# Side-chain replacements in a minibinder against a CHAP domain protein

The target is a CHAP domain-containing protein from Pseudomonadota. Its binding site consists mostly of loops, including an exposed hydrophobic stretch that a helical, 87-residue minibinder approaches with its first and fourth helices. Every structure and binding outcome described here is computed, not measured.

Target sequence: MEFVDPLGLKSCSERIVDAANELNDNPLYSYVSAYGFGDHTNKCNLFVSDVLKKADIQPPERERKLVFFGGGPITAGTWADTTKEIPGFDIVTQPKPGDIVAISHEYADATGHVAIVSDIANDSGETIGAGGNGSHTTNWPWDKELSPKGTPVYRRCKEE

Starting binder sequence: RRTRREAFEIFIADLRIMFGINPSPAFLRTVDRLARRLHRGEISEDEFADALRAAVRREHGGRLPPDLRQELNMGVRRYAEAVRAAA

The predicted pose of the binder on its target:
């Protein structure tokens, strides 16, 4: 059983940041790790899904169509697709800690990138997400290398 | 309480639908053998999953797109559970 907030007063955004920090710097989410989707897989969306679970938020899942296939974490491309509603989340224009940030981009091993906004300054900030060597914090404009590839979409959890 | 045979037939049908695979007899024998070994405890779930993913990638004939790789990873684990639980 994960940490329980004994006062029950943390916002869903605060729980997400806390969960992301707890799962940060973790090679379990590395490209080569056998965890989850198996070795040699991009795990950015798996990391976000696990953060949401740890934050006691139902992660959005793919539609279950078949006995053995379907379901599981939605893709980074889905998080980034402004035409899609994601239950429990609203698209926002000004990012805040706890938001899910995503871009849609065709990579050899992914449909984009998705991460957690962990801190915000005036014109910069931090995200926590899965990279090649595991989960990690990046502290430059999240989209510096990614902005030419797509516009970030931010989504914020709704309080239950 | 599916039997191992029922789980196998469903998994193959699901592969046809999700991945567009027309399974060869050799592929079918490989999947059945891996399932029997897992059911008997001769290989671990991780060994089963690795081997089955490799067989599916080979049968597909190329690199799976990222979304299909994620689907395969999840489905193999679900199938493994059904194999271990089988009568």

The hydrophobic stretch comprises target Leu66, Val67, Phe68 and Phe69, with Phe37 and Arg62 contributing a further part of the site. All replacements are in the binder. Each variant is built on and compared with the working design, the best one up to that point.

## Phe11Leu and Gly75Met

Binder Phe11 rests against target Phe68 and Phe69, which binder Gly75 only grazes. Predicted binding under these replacements is impaired, and the variant is dropped. It has no reliable placement on the target. Leucine may offer the rings too little surface, or methionine may crowd them.

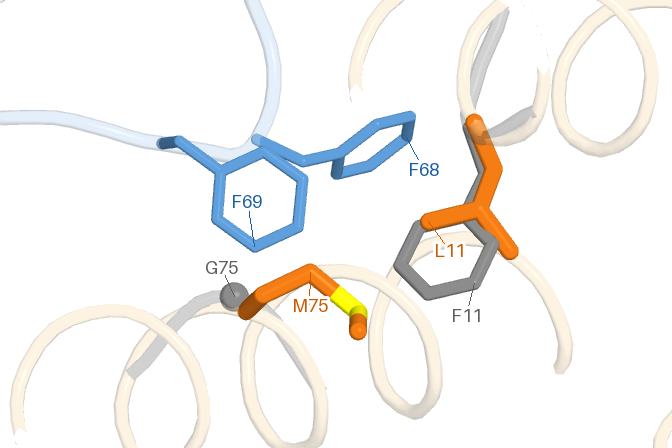
Phe11Leu and Gly75Met overlaid on the earlier pose near target Phe68 and Phe69, with old side chains gray, new ones orange and target residues blue. Dashes in these pictures mark polar contacts in a single prediction; only those that persist from model to model count as bonds in the text.

## Pro66His, Gln70Phe and Glu71Tyr

Binder Pro66 touches target Ala110, Gln70 hydrogen-bonds to target Asn45 and Arg62, and Glu71 forms a salt bridge with that arginine. The replacements presumably make the binder inferior to the working design in predicted binding, so none is kept. Its position becomes uncertain, perhaps because bulky rings suit this polar patch poorly.

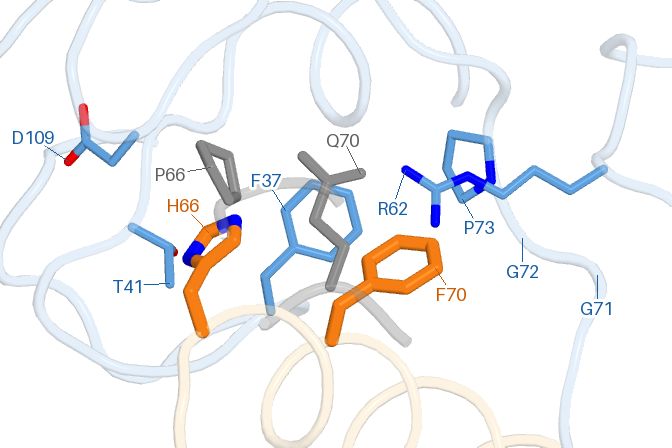
Gln70Phe and Pro66His with target Phe37, Arg62 and Asp109.

## Phe11Tyr and Asp14Phe

Binder Phe11 contacts the target's paired phenylalanines, while Asp14 hydrogen-bonds to the backbone of target Val67 and Phe68. Against the working design, this variant ranks far lower for predicted binding and is discarded. No dependable complex emerges. Phenylalanine cannot reproduce the aspartate's hydrogen bonds, and tyrosine may bury a hydroxyl unfavorably.

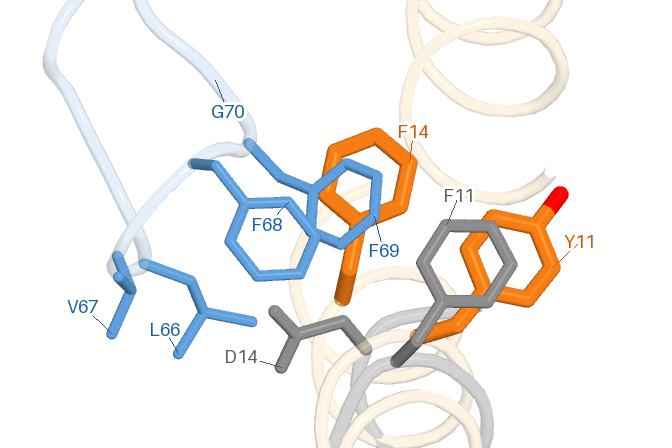
Asp14Phe and Phe11Tyr beside target Leu66 through Gly70.

## Phe11Asp and Leu15Pro

Binder Phe11 and Leu15 both lie against target Phe69. According to the structural model, replacing them greatly decreases binding, and the working design stands. The variant finds no settled orientation. Aspartate puts charge on a nonpolar face, and proline probably disrupts the first helix.

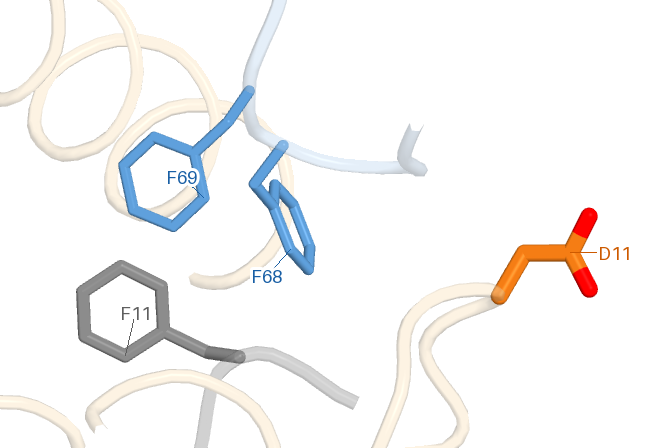
Phe11Asp overlaid on the earlier pose near target Phe68 and Phe69.

## Gln70Ser and Met74Asn

Binder Gln70 and Met74 both cover target Phe37 and Arg62. With these replacements, modelled binding drops, and neither is retained. The docking is unreliable, plausibly because serine cannot reach the glutamine's partners and asparagine lacks methionine's hydrophobic length.

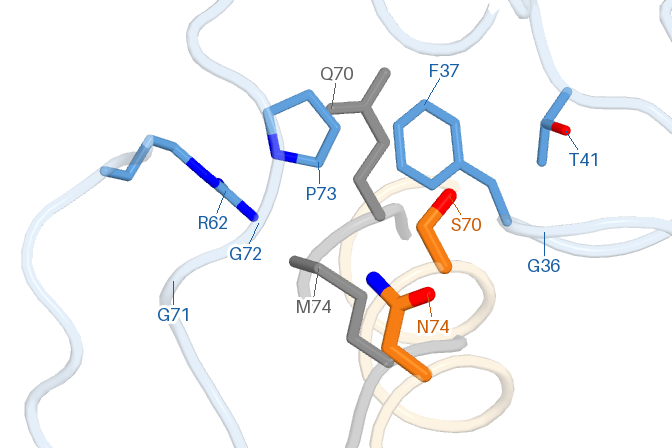
Gln70Ser and Met74Asn near target Phe37, Thr41 and Arg62.

## Pro65Asp and Arg78Lys

Binder Pro65 sits in a loop without lasting target contact. Binder Arg78 touches target Phe68 and hydrogen-bonds to the loop backbone, but lies close to the similarly charged target Arg64. Predicted binding is improved, and this variant becomes the working design.

Lys78 keeps the Phe68 contact without the close approach to Arg64, and binder Arg53 gains a salt bridge with target Asp39. Reduced repulsion may help, although Asp65, which makes no steady contact, could contribute indirectly.

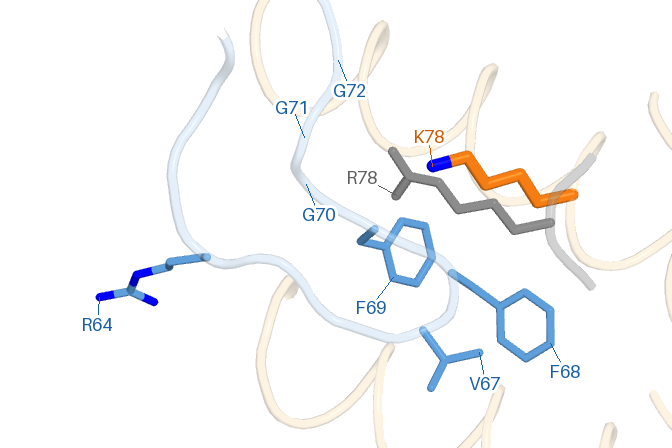
Arg78Lys with target Arg64, Phe68 and Gly70.

## Met18Phe and Tyr79Leu

Binder Met18 contacts target Leu66 and Phe69, and Tyr79 contacts target Phe68. The pair is expected to bind less well than the working design and is set aside.

Leu79 still meets Phe68, while Phe18 extends to target Arg64 and Gly70. The salt bridge from binder Arg53 disappears. The rigid ring may shift the fit, so broader contact need not be an advantage.

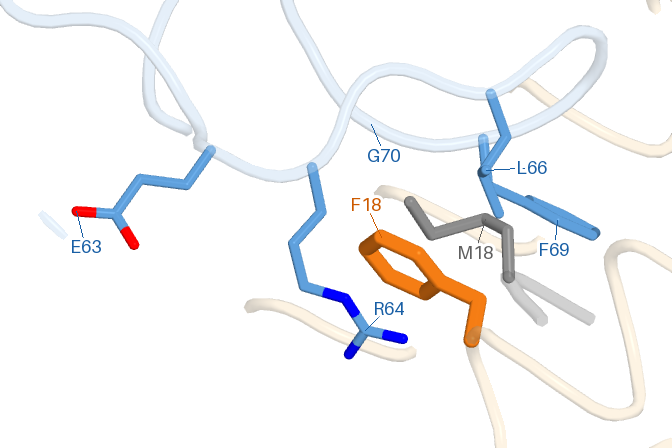
Met18Phe among target Arg64, Leu66, Phe69 and Gly70.

## Met18Phe, Arg69Asp and Glu71Thr

Binder Met18 lies on the hydrophobic loop, Arg69 contacts target Asp109 and the Ala108 backbone, and Glu71 pairs with target Arg62. Compared with the working design, the variant ranks lower for predicted binding and is not carried forward.

Phe18 again reaches target Gly70, and Asp69 loses the arginine's contacts. Thr71 hydrogen-bonds to Arg62 and touches target Phe69. The ring or the charge reversal could be responsible.

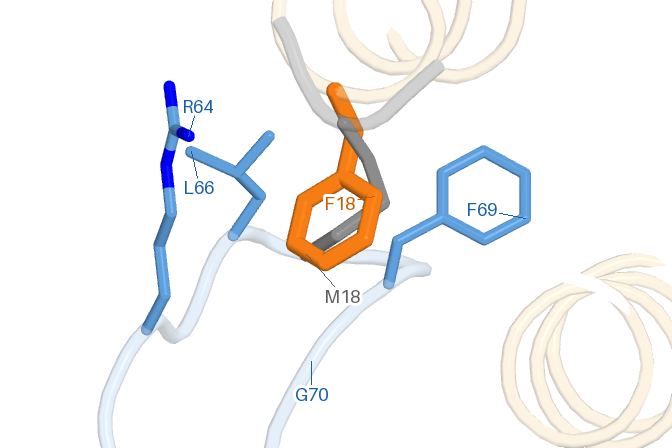
Met18Phe near target Leu66, Phe69 and Gly70.

## Glu71Thr, Asn73Ser and Tyr79Leu

Binder Glu71 forms the salt bridge with target Arg62, Asn73 touches target Phe37 and bonds to its backbone, and Tyr79 meets target Phe68. The model indicates increased binding, and all three replacements enter the working design.

Thr71 combines a hydrogen bond to Arg62 with contact to target Phe69, which may suit this boundary between polar and nonpolar surfaces. Ser73 only brushes target Phe37 and Thr41, and Leu79 stays on Phe68. No single replacement can be credited, but the two earlier losses now point more toward their shared Phe18.

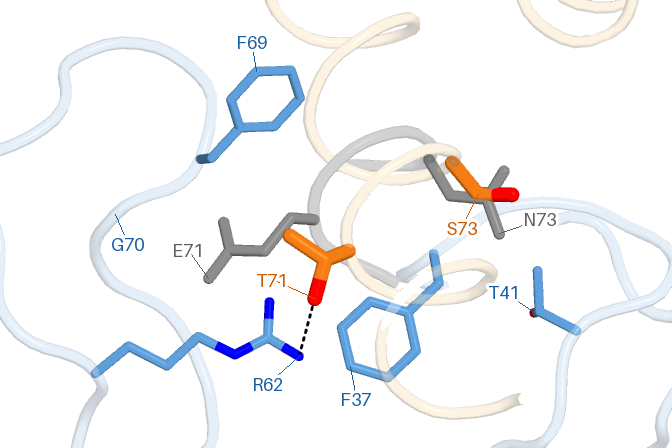
Glu71Thr and Asn73Ser with target Phe37, Thr41, Arg62 and Phe69.

## Met18Glu, Thr71Glu and Lys78Arg

Binder Met18 touches target Leu66 and Phe69, Thr71 bonds to target Arg62, and Lys78 meets target Phe68 and the Gly70 backbone. With these changes, modelled binding holds about steady, and the working design is unchanged.

Glu18 retains only Phe69. Glu71 restores the salt bridge, while Arg78 again approaches target Arg64. Gains and losses may cancel, but neither Thr71 nor Lys78 appears indispensable.

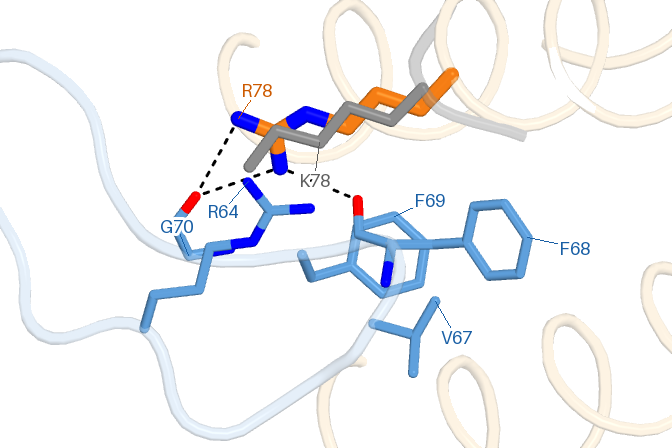
Lys78Arg near target Arg64, Phe68 and Gly70.

## Asp14Met, Ser73Tyr and Met74Ile

Binder Asp14 holds the target loop's backbone, Ser73 skims target Phe37, and Met74 spans target Phe37, Arg62 and Phe69. Predicted binding is severely impaired, and the variant is rejected. It cannot be placed with confidence. Lost backbone hydrogen bonds, a bulky tyrosine and isoleucine's shorter reach are all possible causes.

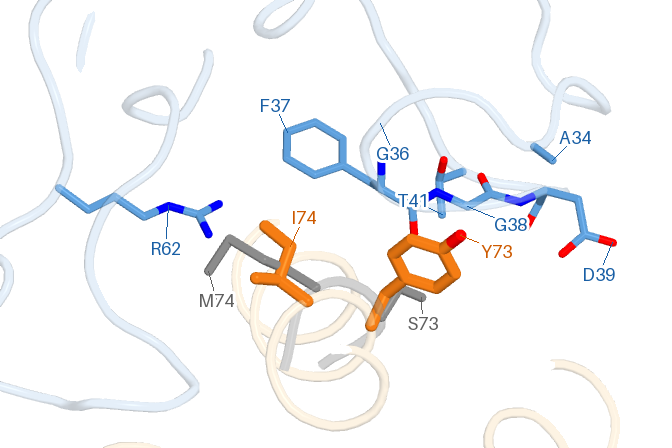
Met74Ile and Ser73Tyr overlaid on the earlier pose near target Phe37, Thr41 and Arg62.

## Phe11Val and Ser73Phe

Binder Phe11 adjoins target Phe68 and Phe69, and Ser73 lightly touches target Phe37 and Thr41. These replacements presumably leave the binder far inferior to the working design in computed binding, and both are dropped. The complex is poorly defined. Valine may leave a gap, while phenylalanine may overfill position 73.

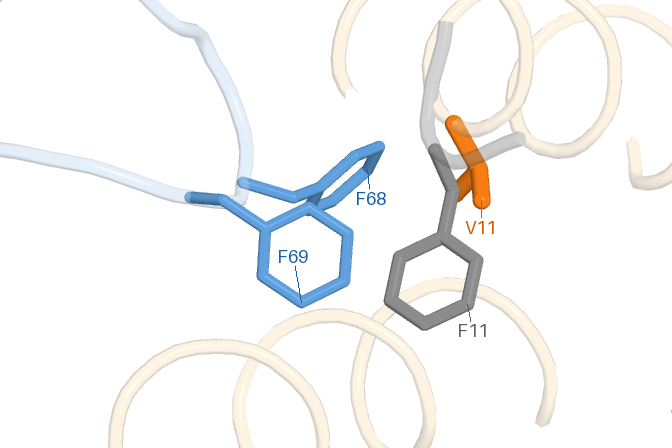
Phe11Val beside target Phe68 and Phe69.

## Thr71Glu, Gly75Phe and Ala82Leu

Binder Thr71 contacts target Arg62 and Phe69, Gly75 grazes both loop phenylalanines, and Ala82 touches target Phe68. Benchmarked against the working design, the variant ranks far lower for predicted binding and goes no further. No trustworthy binding mode appears. Because Glu71 is tolerated in other designs, added bulk at position 75 or 82 is the likelier cause.

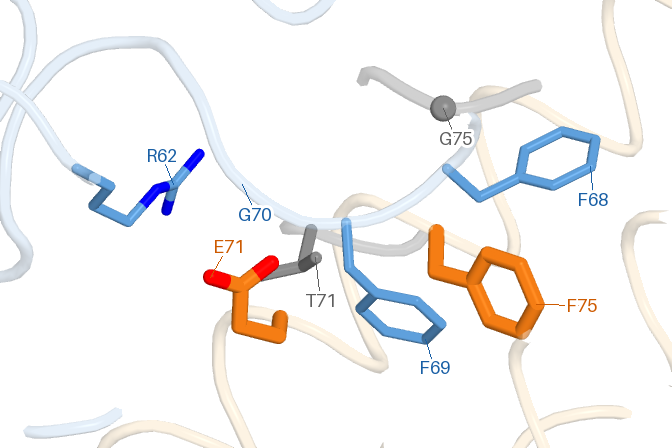
Thr71Glu and Gly75Phe with target Arg62, Phe68 and Phe69.

## Ala7Asn and Asn22Asp

Binder Ala7 makes marginal contact with target Phe68, and Asn22 has no steady partner on the target. In the structural model, the replacements increase binding, and both join the working design.

Asn7 now lies against Phe68, whereas binder Ala82 no longer does. Asp22 stays free of steady contact. Elsewhere, binder Pro66 meets target His105, and binder Asp67 bonds to the target Gly77 backbone. A small adjustment of the whole interface may underlie the gain.

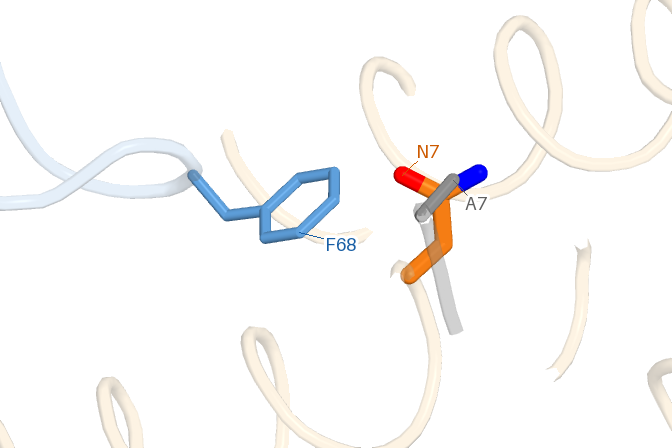
Ala7Asn beside target Phe68.

## Phe11Leu and Met18Phe

Binder Phe11 and Met18 share target Phe69, also touching Phe68 and Leu66, respectively. With both replaced, modelled binding falls sharply, and the working design remains. The variant has no convincing placement, suggesting that a ring at position 18 cannot substitute for one at position 11.

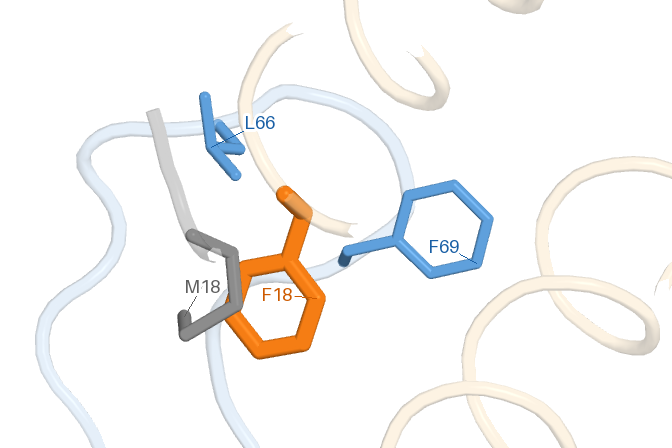
Met18Phe near target Leu66 and Phe69.

## Glu45Val and Ala54Val

Binder Glu45 and Ala54 belong to the third helix and have no persistent target contact. Predicted binding under the two valines is impaired, so neither is kept. They also make no steady contact, though binder Asp67 loses its bond to target Gly77. Direct contacts do not explain the result; valine's weak helix preference may matter.

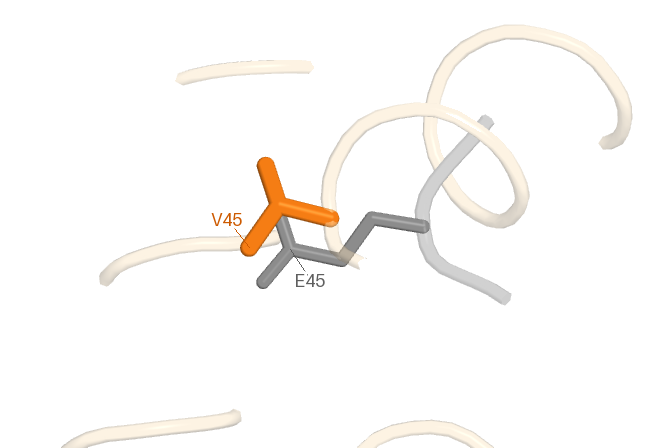
Glu45Val, with no target residue close enough to be drawn.

## Met18Phe and Arg69Asp

Binder Met18 touches target Leu66 and Phe69, while Arg69 now only skims target Ala110. The variant is expected to be a far weaker binder than the working design and is discarded.

Phe18 adds target Gly70, and Asp69 has no steady contact. Binder Pro66 moves from target His105 to Asp109, and binder Asp67 loses its hydrogen bonds to target Thr75 and Gly77. This displacement may account for the decline.

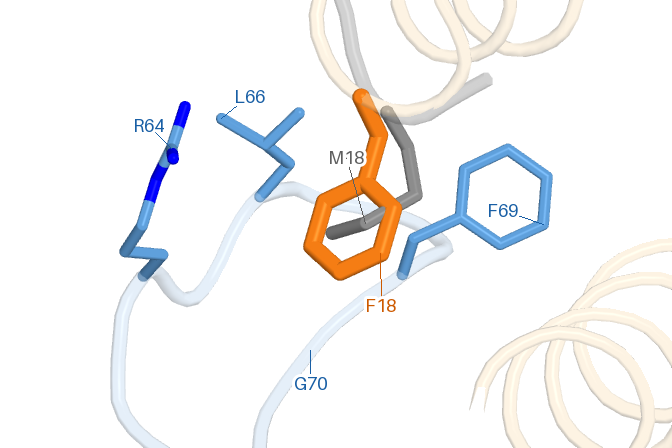
Met18Phe near target Leu66, Phe69 and Gly70, with the old binder overlaid on the new pose.

## Asp14Glu, Met74Arg and Lys78Arg

Binder Asp14 bonds to the target loop's backbone, Met74 covers target Phe37, Arg62 and Phe69, and Lys78 touches target Phe68. Relative to the working design, this variant ranks far lower for predicted binding and is not adopted.

Glu14 keeps the backbone bonds and adds one to target Phe69. Arg74 gives up methionine's partners for target Gly72, and Arg78 again nears target Arg64. Binder Asp67 also loses its bonds to target Thr75 and Gly77. Putting positive charge in place of methionine near Arg62 is a likely, but not isolated, cause.

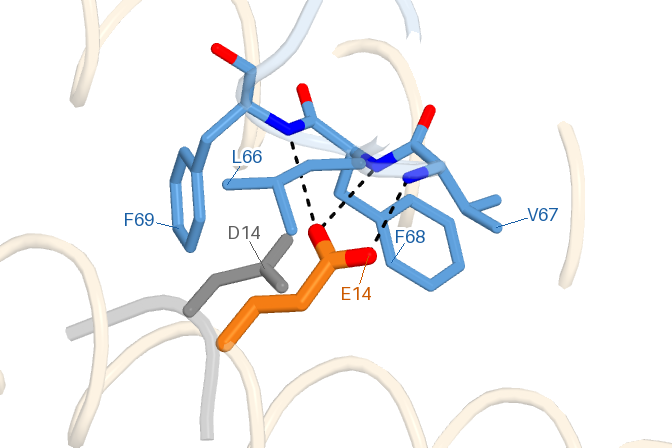
Asp14Glu along target Leu66, Val67, Phe68 and Phe69.

## The final design

The best design carries Ala7Asn, Asn22Asp, Pro65Asp, Glu71Thr, Asn73Ser, Arg78Lys and Tyr79Leu. It is predicted to bind far better than the starting design, with a confidently modelled interface.

Final binder sequence: RRTRRENFEIFIADLRIMFGIDPSPAFLRTVDRLARRLHRGEISEDEFADALRAAVRREHGGRLDPDLRQTLSMGVRKLAEAVRAAA

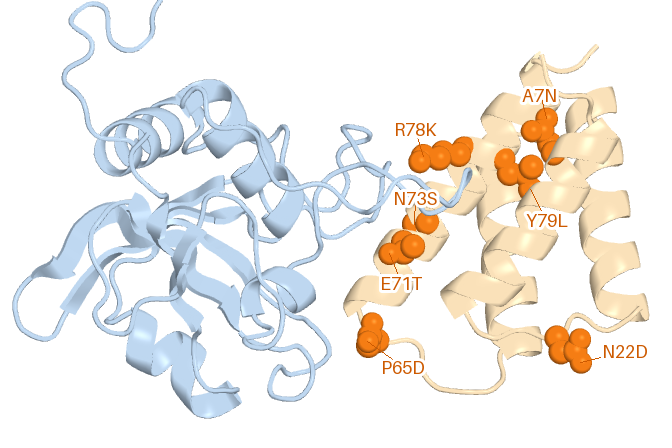
The final complex, with the target pale blue, the binder pale orange and side chains that differ from the start shown as orange spheres.

## What the predictions favor

The predictions favor a hydrophobic surface for target Leu66 through Phe69, built from binder Ile10, Phe11, Leu15, Ile17, Met18, Phe19 and Leu79. Within it, Asp14 supplies a carboxylate that holds the loop's backbone. Every variant replacing Phe11 or Asp14 fares worse, although always alongside other changes.

On the fourth helix, they favor a long, flexible, nonpolar Met74 across target Phe37, Arg62 and Phe69. Polar partners surround it: binder Gln70 and Thr71 for target Arg62, Asp67 for target Thr75, Gly77 and His105, and Arg77 for target Asp39. Glutamate also appears acceptable at position 71. Lysine at position 78 avoids a close approach to target Arg64, though its individual benefit is unproven.

The predictions disfavor bulky residues at binder positions 73 and 75, phenylalanine at 18, aspartate at 69 and proline within the first helix. Because every variant combines replacements, these preferences are inferences from their combined effects.